# A nanobody against a carrier domain-containing protein

The target is a carrier domain-containing protein from Candidatus Kaiserbacteria bacterium.

Target sequence, possibly a single domain: MKSYDEIVSEVKELIALKFNFPLEEIQPSSNISTLAKDSIQLFELLLSFEQYYQMEAAYEDVVQMHTVEDVTKYLAKNKYGVTQ

Starting nanobody, numbered sequentially like the target: EVQLVESGGGLVQPGGSLRLSCAASGFTFSPLVMAWFRQAPGKEREFVASSKRGGRPRKGASVVGRFTMSRDDSKNTVYLQMNSLRAEDTAVYYCAALEELGEYGWAVYWGQGTLVTVSS

All structures and binding changes here come from a model's predictions for each variant, not from measurement.

## The target's helical face

Q: What does R58H+L98Y+Y104L do to the starting nanobody? In CDR2, R58 touches target L46, A57 and Y59 and forms a salt bridge with target E50. In CDR3, L98 rests on target F43, while Y104 contacts target S48, Q51 and Y52.

A: The combination is predicted to boost binding and becomes the parent, the design that later variants build on and are compared with. Y98 spans target F43, E44 and L47 and hydrogen-bonds to that glutamate. L104 keeps target Y52, with backbone hydrogen bonds to target K18 and Q51, while H58 has no stable contact. Tyrosine's reach may help, but this variant cannot assign credit.

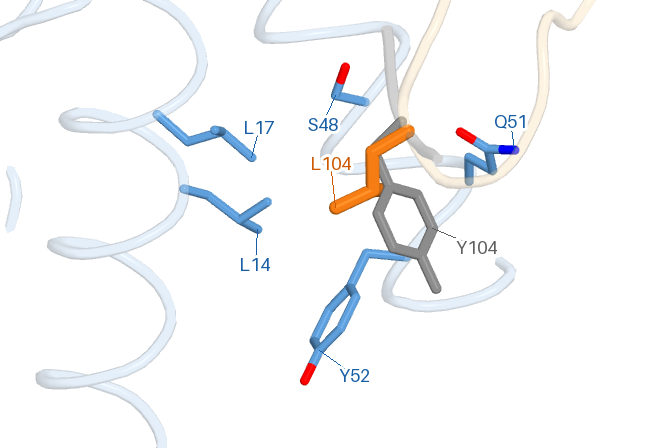
Y104L beside target S48, Q51 and Y52, with the old side chain gray, the new one orange and target residues blue. Here and below, any dashes link polar atoms that lie close in one sampled model; only those that persist from model to model count as bonds in the text.

Q: Binder S50, in CDR2, sits against target F43. How does S50E fare?

A: Predicted affinity is lower. E50 still touches target F43, but binder E100 loses its hydrogen bond to target Q51. A charged carboxylate is probably a poor neighbour for this aromatic ring.

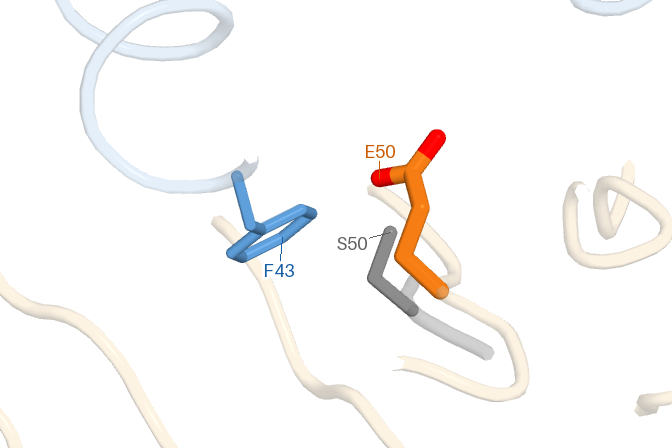
S50E next to target F43.

Q: In CDR3, E100 hydrogen-bonds to target Q51. What happens when E100Q removes its charge?

A: The swap is predicted to be harmless, with no gain, so the parent stays. Q100 lies against target Q51 without the hydrogen bond, suggesting that both charge and bond are dispensable.

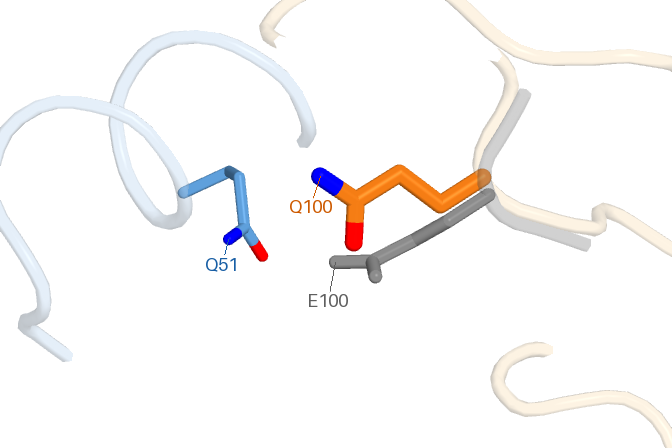
E100Q beside target Q51.

Q: And E100S, which shortens that same partner of target Q51?

A: By the model, this variant is about as likely to bind as the parent, which is retained. Serine also hydrogen-bonds to target Q51, so side-chain length seems to matter little here.

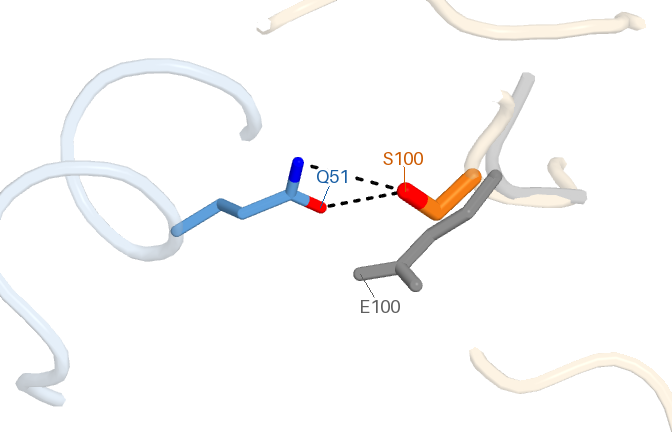
E100S beside target Q51.

Q: What comes of V33W+G102Q+W106S? CDR1's V33 touches target F43 and L47. In CDR3, G102 grazes target Q51, and W106 covers target L47 and Q51 while hydrogen-bonding to target S48.

A: Predicted affinity falls sharply. W33 keeps only target L47, Q102 finds no lasting partner, and S106 merely brushes target K18. Losing the broad tryptophan surface is a plausible cause, though crowding at position 33 could also contribute.

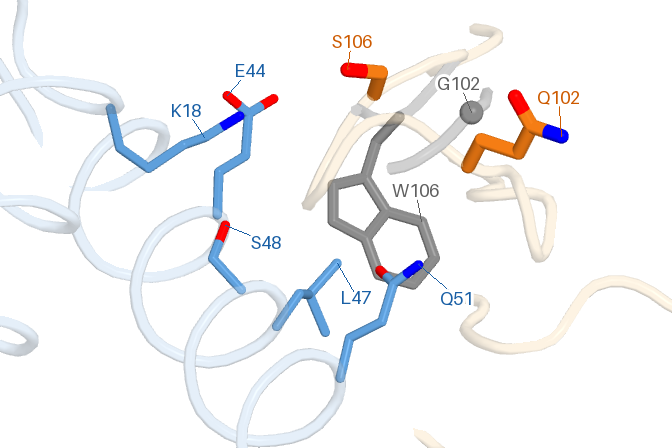
W106S and G102Q with target K18, L47, S48 and Q51.

Q: Binder S50 touches target F43, binder K59 touches target Y59, and L104 contacts target K18, Q51 and Y52. What is the effect of S50E+K59Y+L104Y?

A: Together they are predicted to diminish binding. E50 stays on target F43, the new tyrosine at 59 makes a backbone hydrogen bond to target Y59, and Y104 retains only target Y52. S50E is unfavorable alone, so neither tyrosine need be responsible.

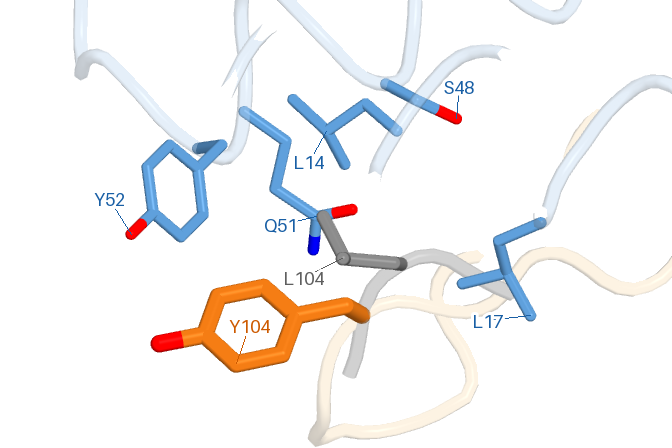
L104Y near target S48, Q51 and Y52.

Q: L104 leans on target Y52 and bonds through its backbone to target K18 and Q51. What if L104G removes the side chain?

A: The model makes this variant less likely to bind. G104 only skims target K18 and Q51, and binder W106 loses its hydrogen bond to target S48. Glycine's flexibility may loosen this stretch of CDR3.

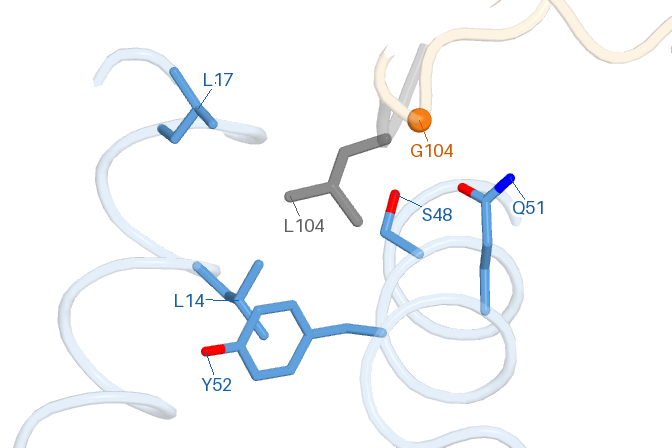
L104G near target S48, Q51 and Y52.

Q: How does Y98M+L104Y+G105E compare? Y98 engages target F43, E44 and L47, L104 meets target K18, Q51 and Y52, and G105 has faint contact with target K18 and Q51.

A: It is predicted to be very harmful. M98 keeps target F43 and L47 but loses target E44. Y104 adds target L14 and S48, while E105 hardly reaches target K18. The missing tyrosine hydroxyl at 98 is one suspect, though no swap is isolated.

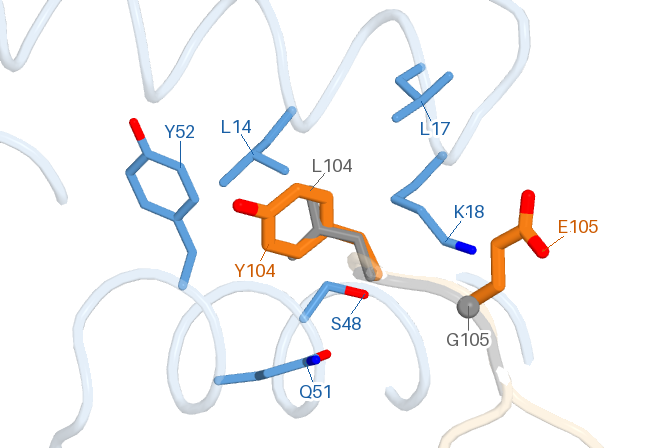
L104Y and G105E with target L14, K18, S48, Q51 and Y52.

Q: What about S50E+K59Y+Y98L? Binder S50 and K59 touch target F43 and Y59 respectively, and Y98 lies across target F43, E44 and L47.

A: Binding is predicted to diminish greatly. E50 and L98 touch only target F43, and binder Y59 scarcely meets target Y59. The drop exceeds that of S50E+K59Y+L104Y, which points toward position 98.

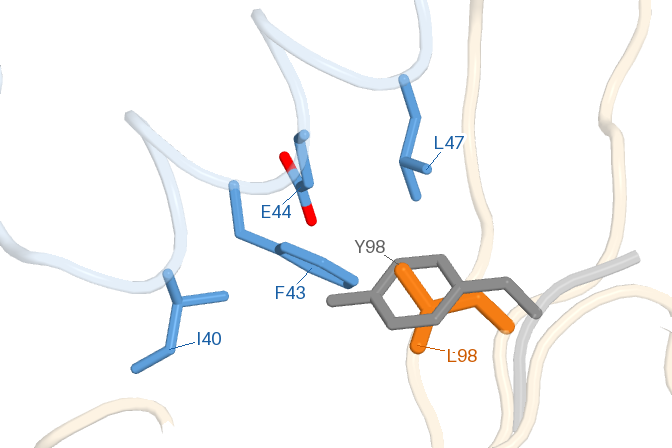
Y98L with target F43, E44 and L47.

## The target's E56–A58 loop and nearby helices

Q: CDR2's R56 rests against target A58. What does R56K change?

A: Predicted affinity is essentially unchanged, and the parent stays. K56 has only glancing contact with target E56. Neither positive side chain appears to make much use of that nearby acid.

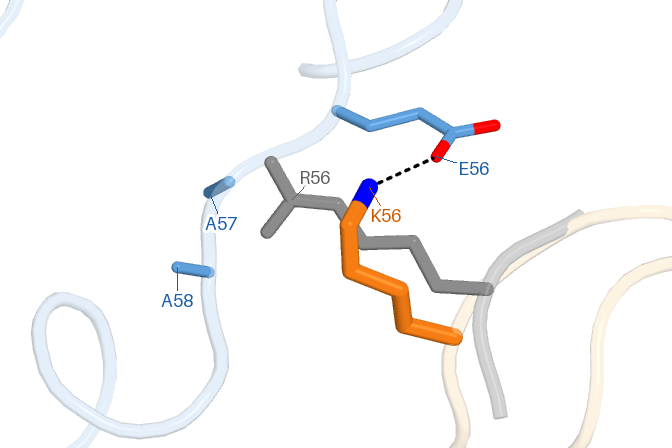
R56K beside target E56, A57 and A58.

Q: What if R56F puts an aromatic ring in place of the arginine touching target A58?

A: This swap is predicted to be helpful, and the variant becomes the parent. F56 lies along target E56, A57 and A58, and binder K52 gains a salt bridge to target E56. A flat ring probably fits the alanine-bearing loop better than a flexible charged chain, outweighing the loss of some CDR3 hydrogen bonds to target S48 and Q51.

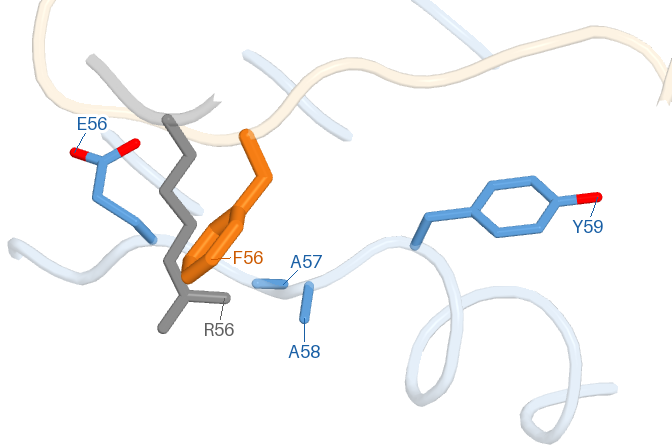
R56F beside target E56, A57, A58 and Y59.

Q: Y98 still contacts target F43 and L47 and hydrogen-bonds to target E44. What does Y98L do alone?

A: The variant is far less likely to bind, by the model. L98 preserves both hydrophobic contacts but loses target E44. This isolates the tyrosine's value, which probably comes from combining a broad ring with a hydroxyl that reaches the acid.

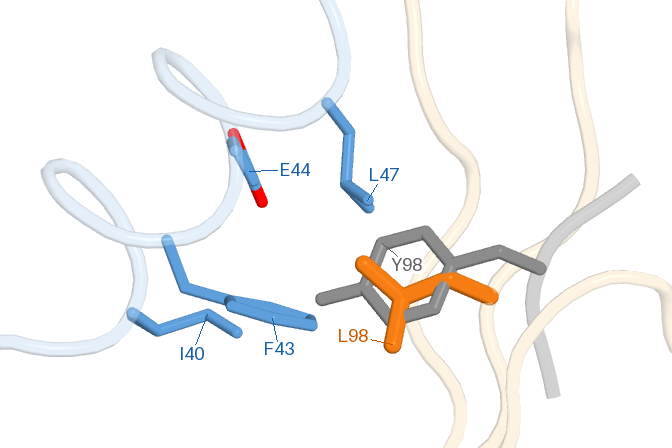
Y98L among target I40, F43, E44 and L47.

Q: F56 covers target E56, A57 and A58. How does F56G fare?

A: It is predicted to be harmful. G56 just grazes target E56, and binder H58 loses its hold on target A57 and V62. The ring may therefore both supply contact surface and steady its neighbour.

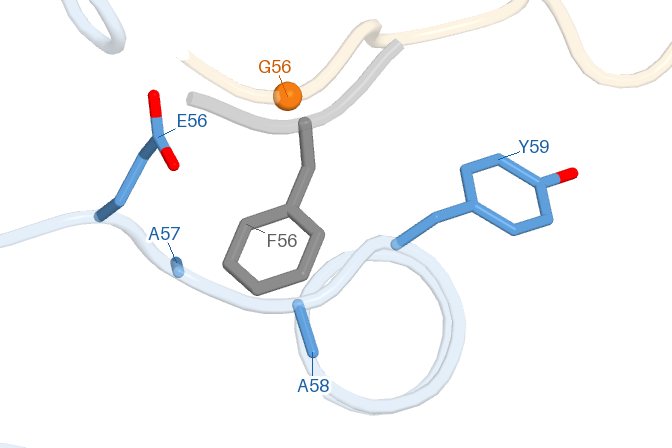
F56G beside target E56, A57 and A58.

Q: In this parent, H58 nestles against target L46, Y59 and V62 and hydrogen-bonds to the backbone of target A57. What follows from H58R?

A: Predicted affinity is much lower. R58 keeps target L46 and A57 and forms a salt bridge with target E50, but gives up target Y59 and V62. Binder K52 also loses its salt bridge to target E56. Compact histidine seems to fit this largely hydrophobic spot better, and a new charge pair does not compensate.

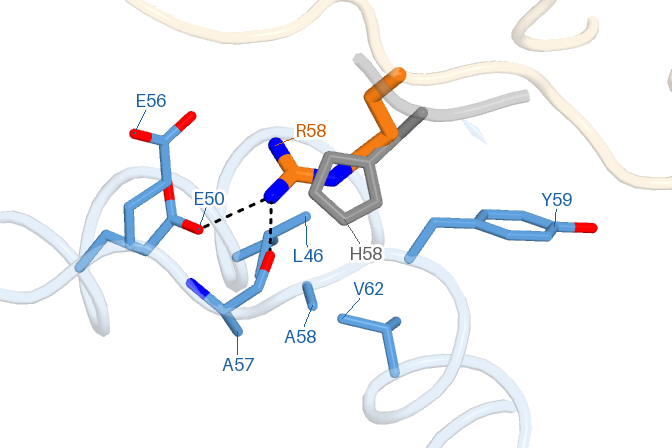
H58R with target L46, E50, A57, Y59 and V62.

Q: Binder V33 touches target F43 and L47, S50 touches target F43, and G54 brushes target E56. What happens when V33I+S50F+G54A enlarges all three?

A: The model predicts a large loss of binding. I33 keeps valine's partners, F50 adds target Y59, and A54 has no persistent contact. Binder F56 loses target A57 and A58, so added bulk may displace CDR2, though the responsible swap is unknown.

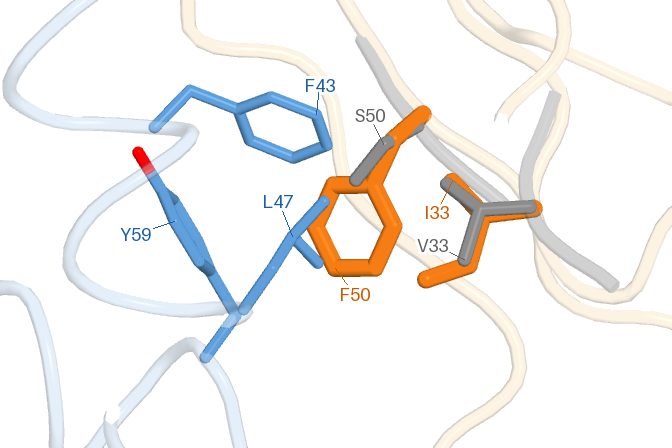
V33I and S50F with target F43, L47 and Y59.

Q: What is the result of F56K+H58K+W106F? F56 lines the target's E56–A58 loop, H58 contacts target L46, A57, Y59 and V62, and W106 touches target L47 and hydrogen-bonds to target Q51.

A: These swaps are predicted to diminish binding. K56 makes a backbone hydrogen bond to target E56, K58 forms salt bridges with target E50 and E56, and F106 keeps only target L47. The charge pairs apparently fail to repay the lost ring contacts, but the individual costs cannot be separated.

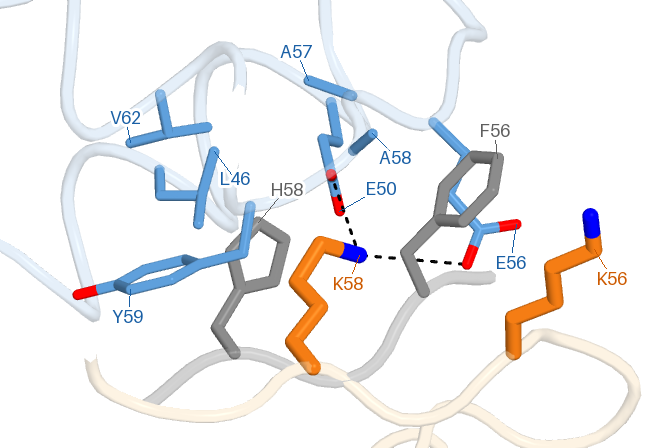
H58K and F56K with target L46, E50, E56 and Y59.

## CDR3 around target Q51

Q: L104 now touches target L14 and Y52, with a backbone hydrogen bond to target K18. How does L104S compare?

A: It is predicted to be neutral, leaving the parent in place. S104 makes only slight contact with target Q51, while binder E100 regains its hydrogen bond there. Leucine's hydrophobic contacts thus look optional. Glycine's earlier penalty may reflect backbone flexibility, although it arose in a different parent.

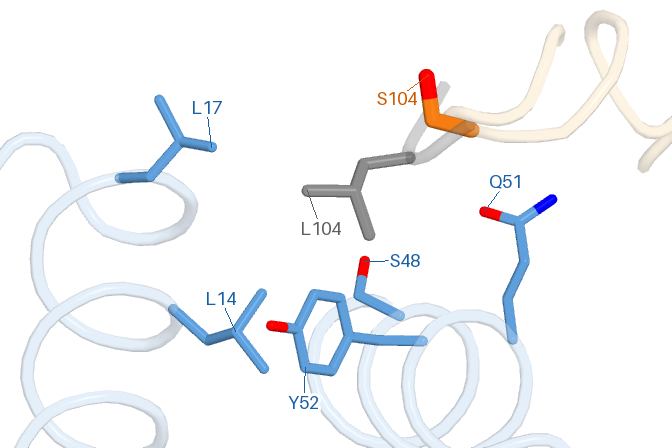
L104S near target L14, Q51 and Y52.

Q: Binder S50 touches target F43, Y98 engages target F43, E44 and L47, and E100 skims target Q51. What does S50L+Y98I+E100T do?

A: By the model, binding becomes far less likely. The complex cannot be placed with confidence, so there are no new contacts to interpret. Losing Y98 is a likely contributor given Y98L, but the other swaps may share the cost.

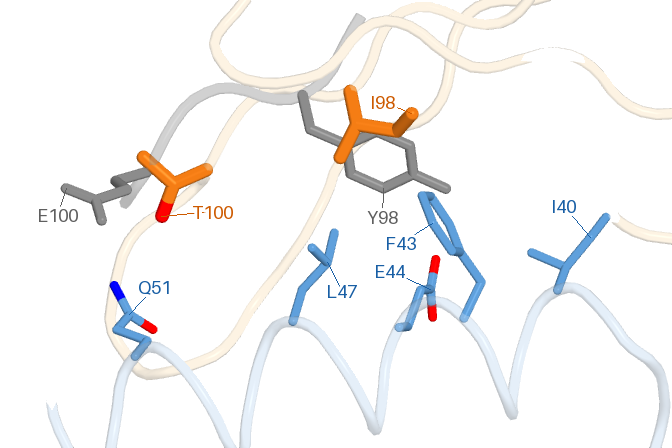
Y98I and E100T with target F43, E44, L47 and Q51.

Q: G105 lightly touches target Q51. What happens when G105Y adds a large ring?

A: Predicted affinity stays about level, and the swap is not carried forward. Y105 only brushes target L17 and Q51, suggesting that this position has room for bulk but little to grip.

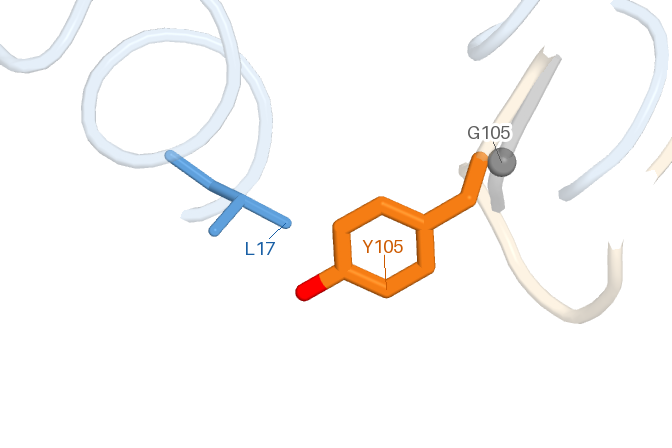
G105Y near target L17.

## What this target wants from a binder

The best design is the starting nanobody with R56F+H58+Y98+L104 in place, that is, the swaps R56F+R58H+L98Y+Y104L. Its predicted affinity is much higher than the start's, and its modelled interface is confident.

Final sequence: EVQLVESGGGLVQPGGSLRLSCAASGFTFSPLVMAWFRQAPGKEREFVASSKRGGFPHKGASVVGRFTMSRDDSKNTVYLQMNSLRAEDTAVYYCAAYEELGELGWAVYWGQGTLVTVSS

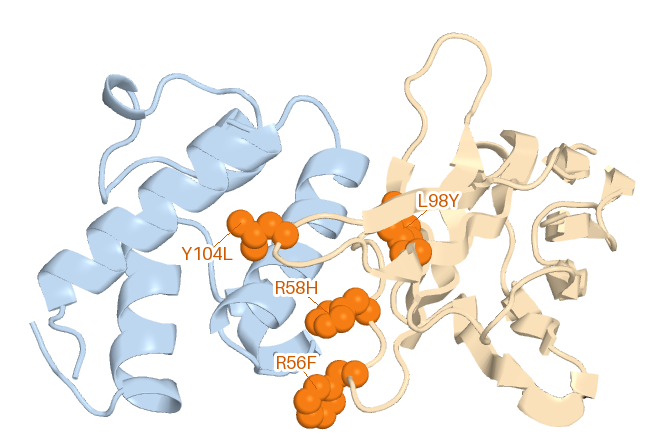
The whole final complex, with the target pale blue, the binder pale orange and side chains that differ from the start as orange spheres.

The predictions favor rings at three binder positions, each supported by a single swap. Tyrosine at 98 covers target F43 and L47 while hydrogen-bonding to target E44. Phenylalanine at 56 lies along the target's E56–A58 loop. Beside it, histidine at 58 fits against target L46, Y59 and V62 and bonds to the backbone of target A57.

Around these, binder V33, A35, F37, F47 and W110 cover the hydrophobic patch formed by target I40, F43 and L47. Small side chains at 33 and 50 and tryptophan at 106 look worth keeping, though much of that evidence comes from combined swaps. There is more freedom at 100, which tolerates glutamine or serine, at 104, which tolerates serine, and at 105, which tolerates tyrosine.

The predictions argue against aliphatic side chains at 98, glutamate at 50, glycine at 56 or 104, and trading the histidine's close fit at 58 for a long side chain and a salt bridge.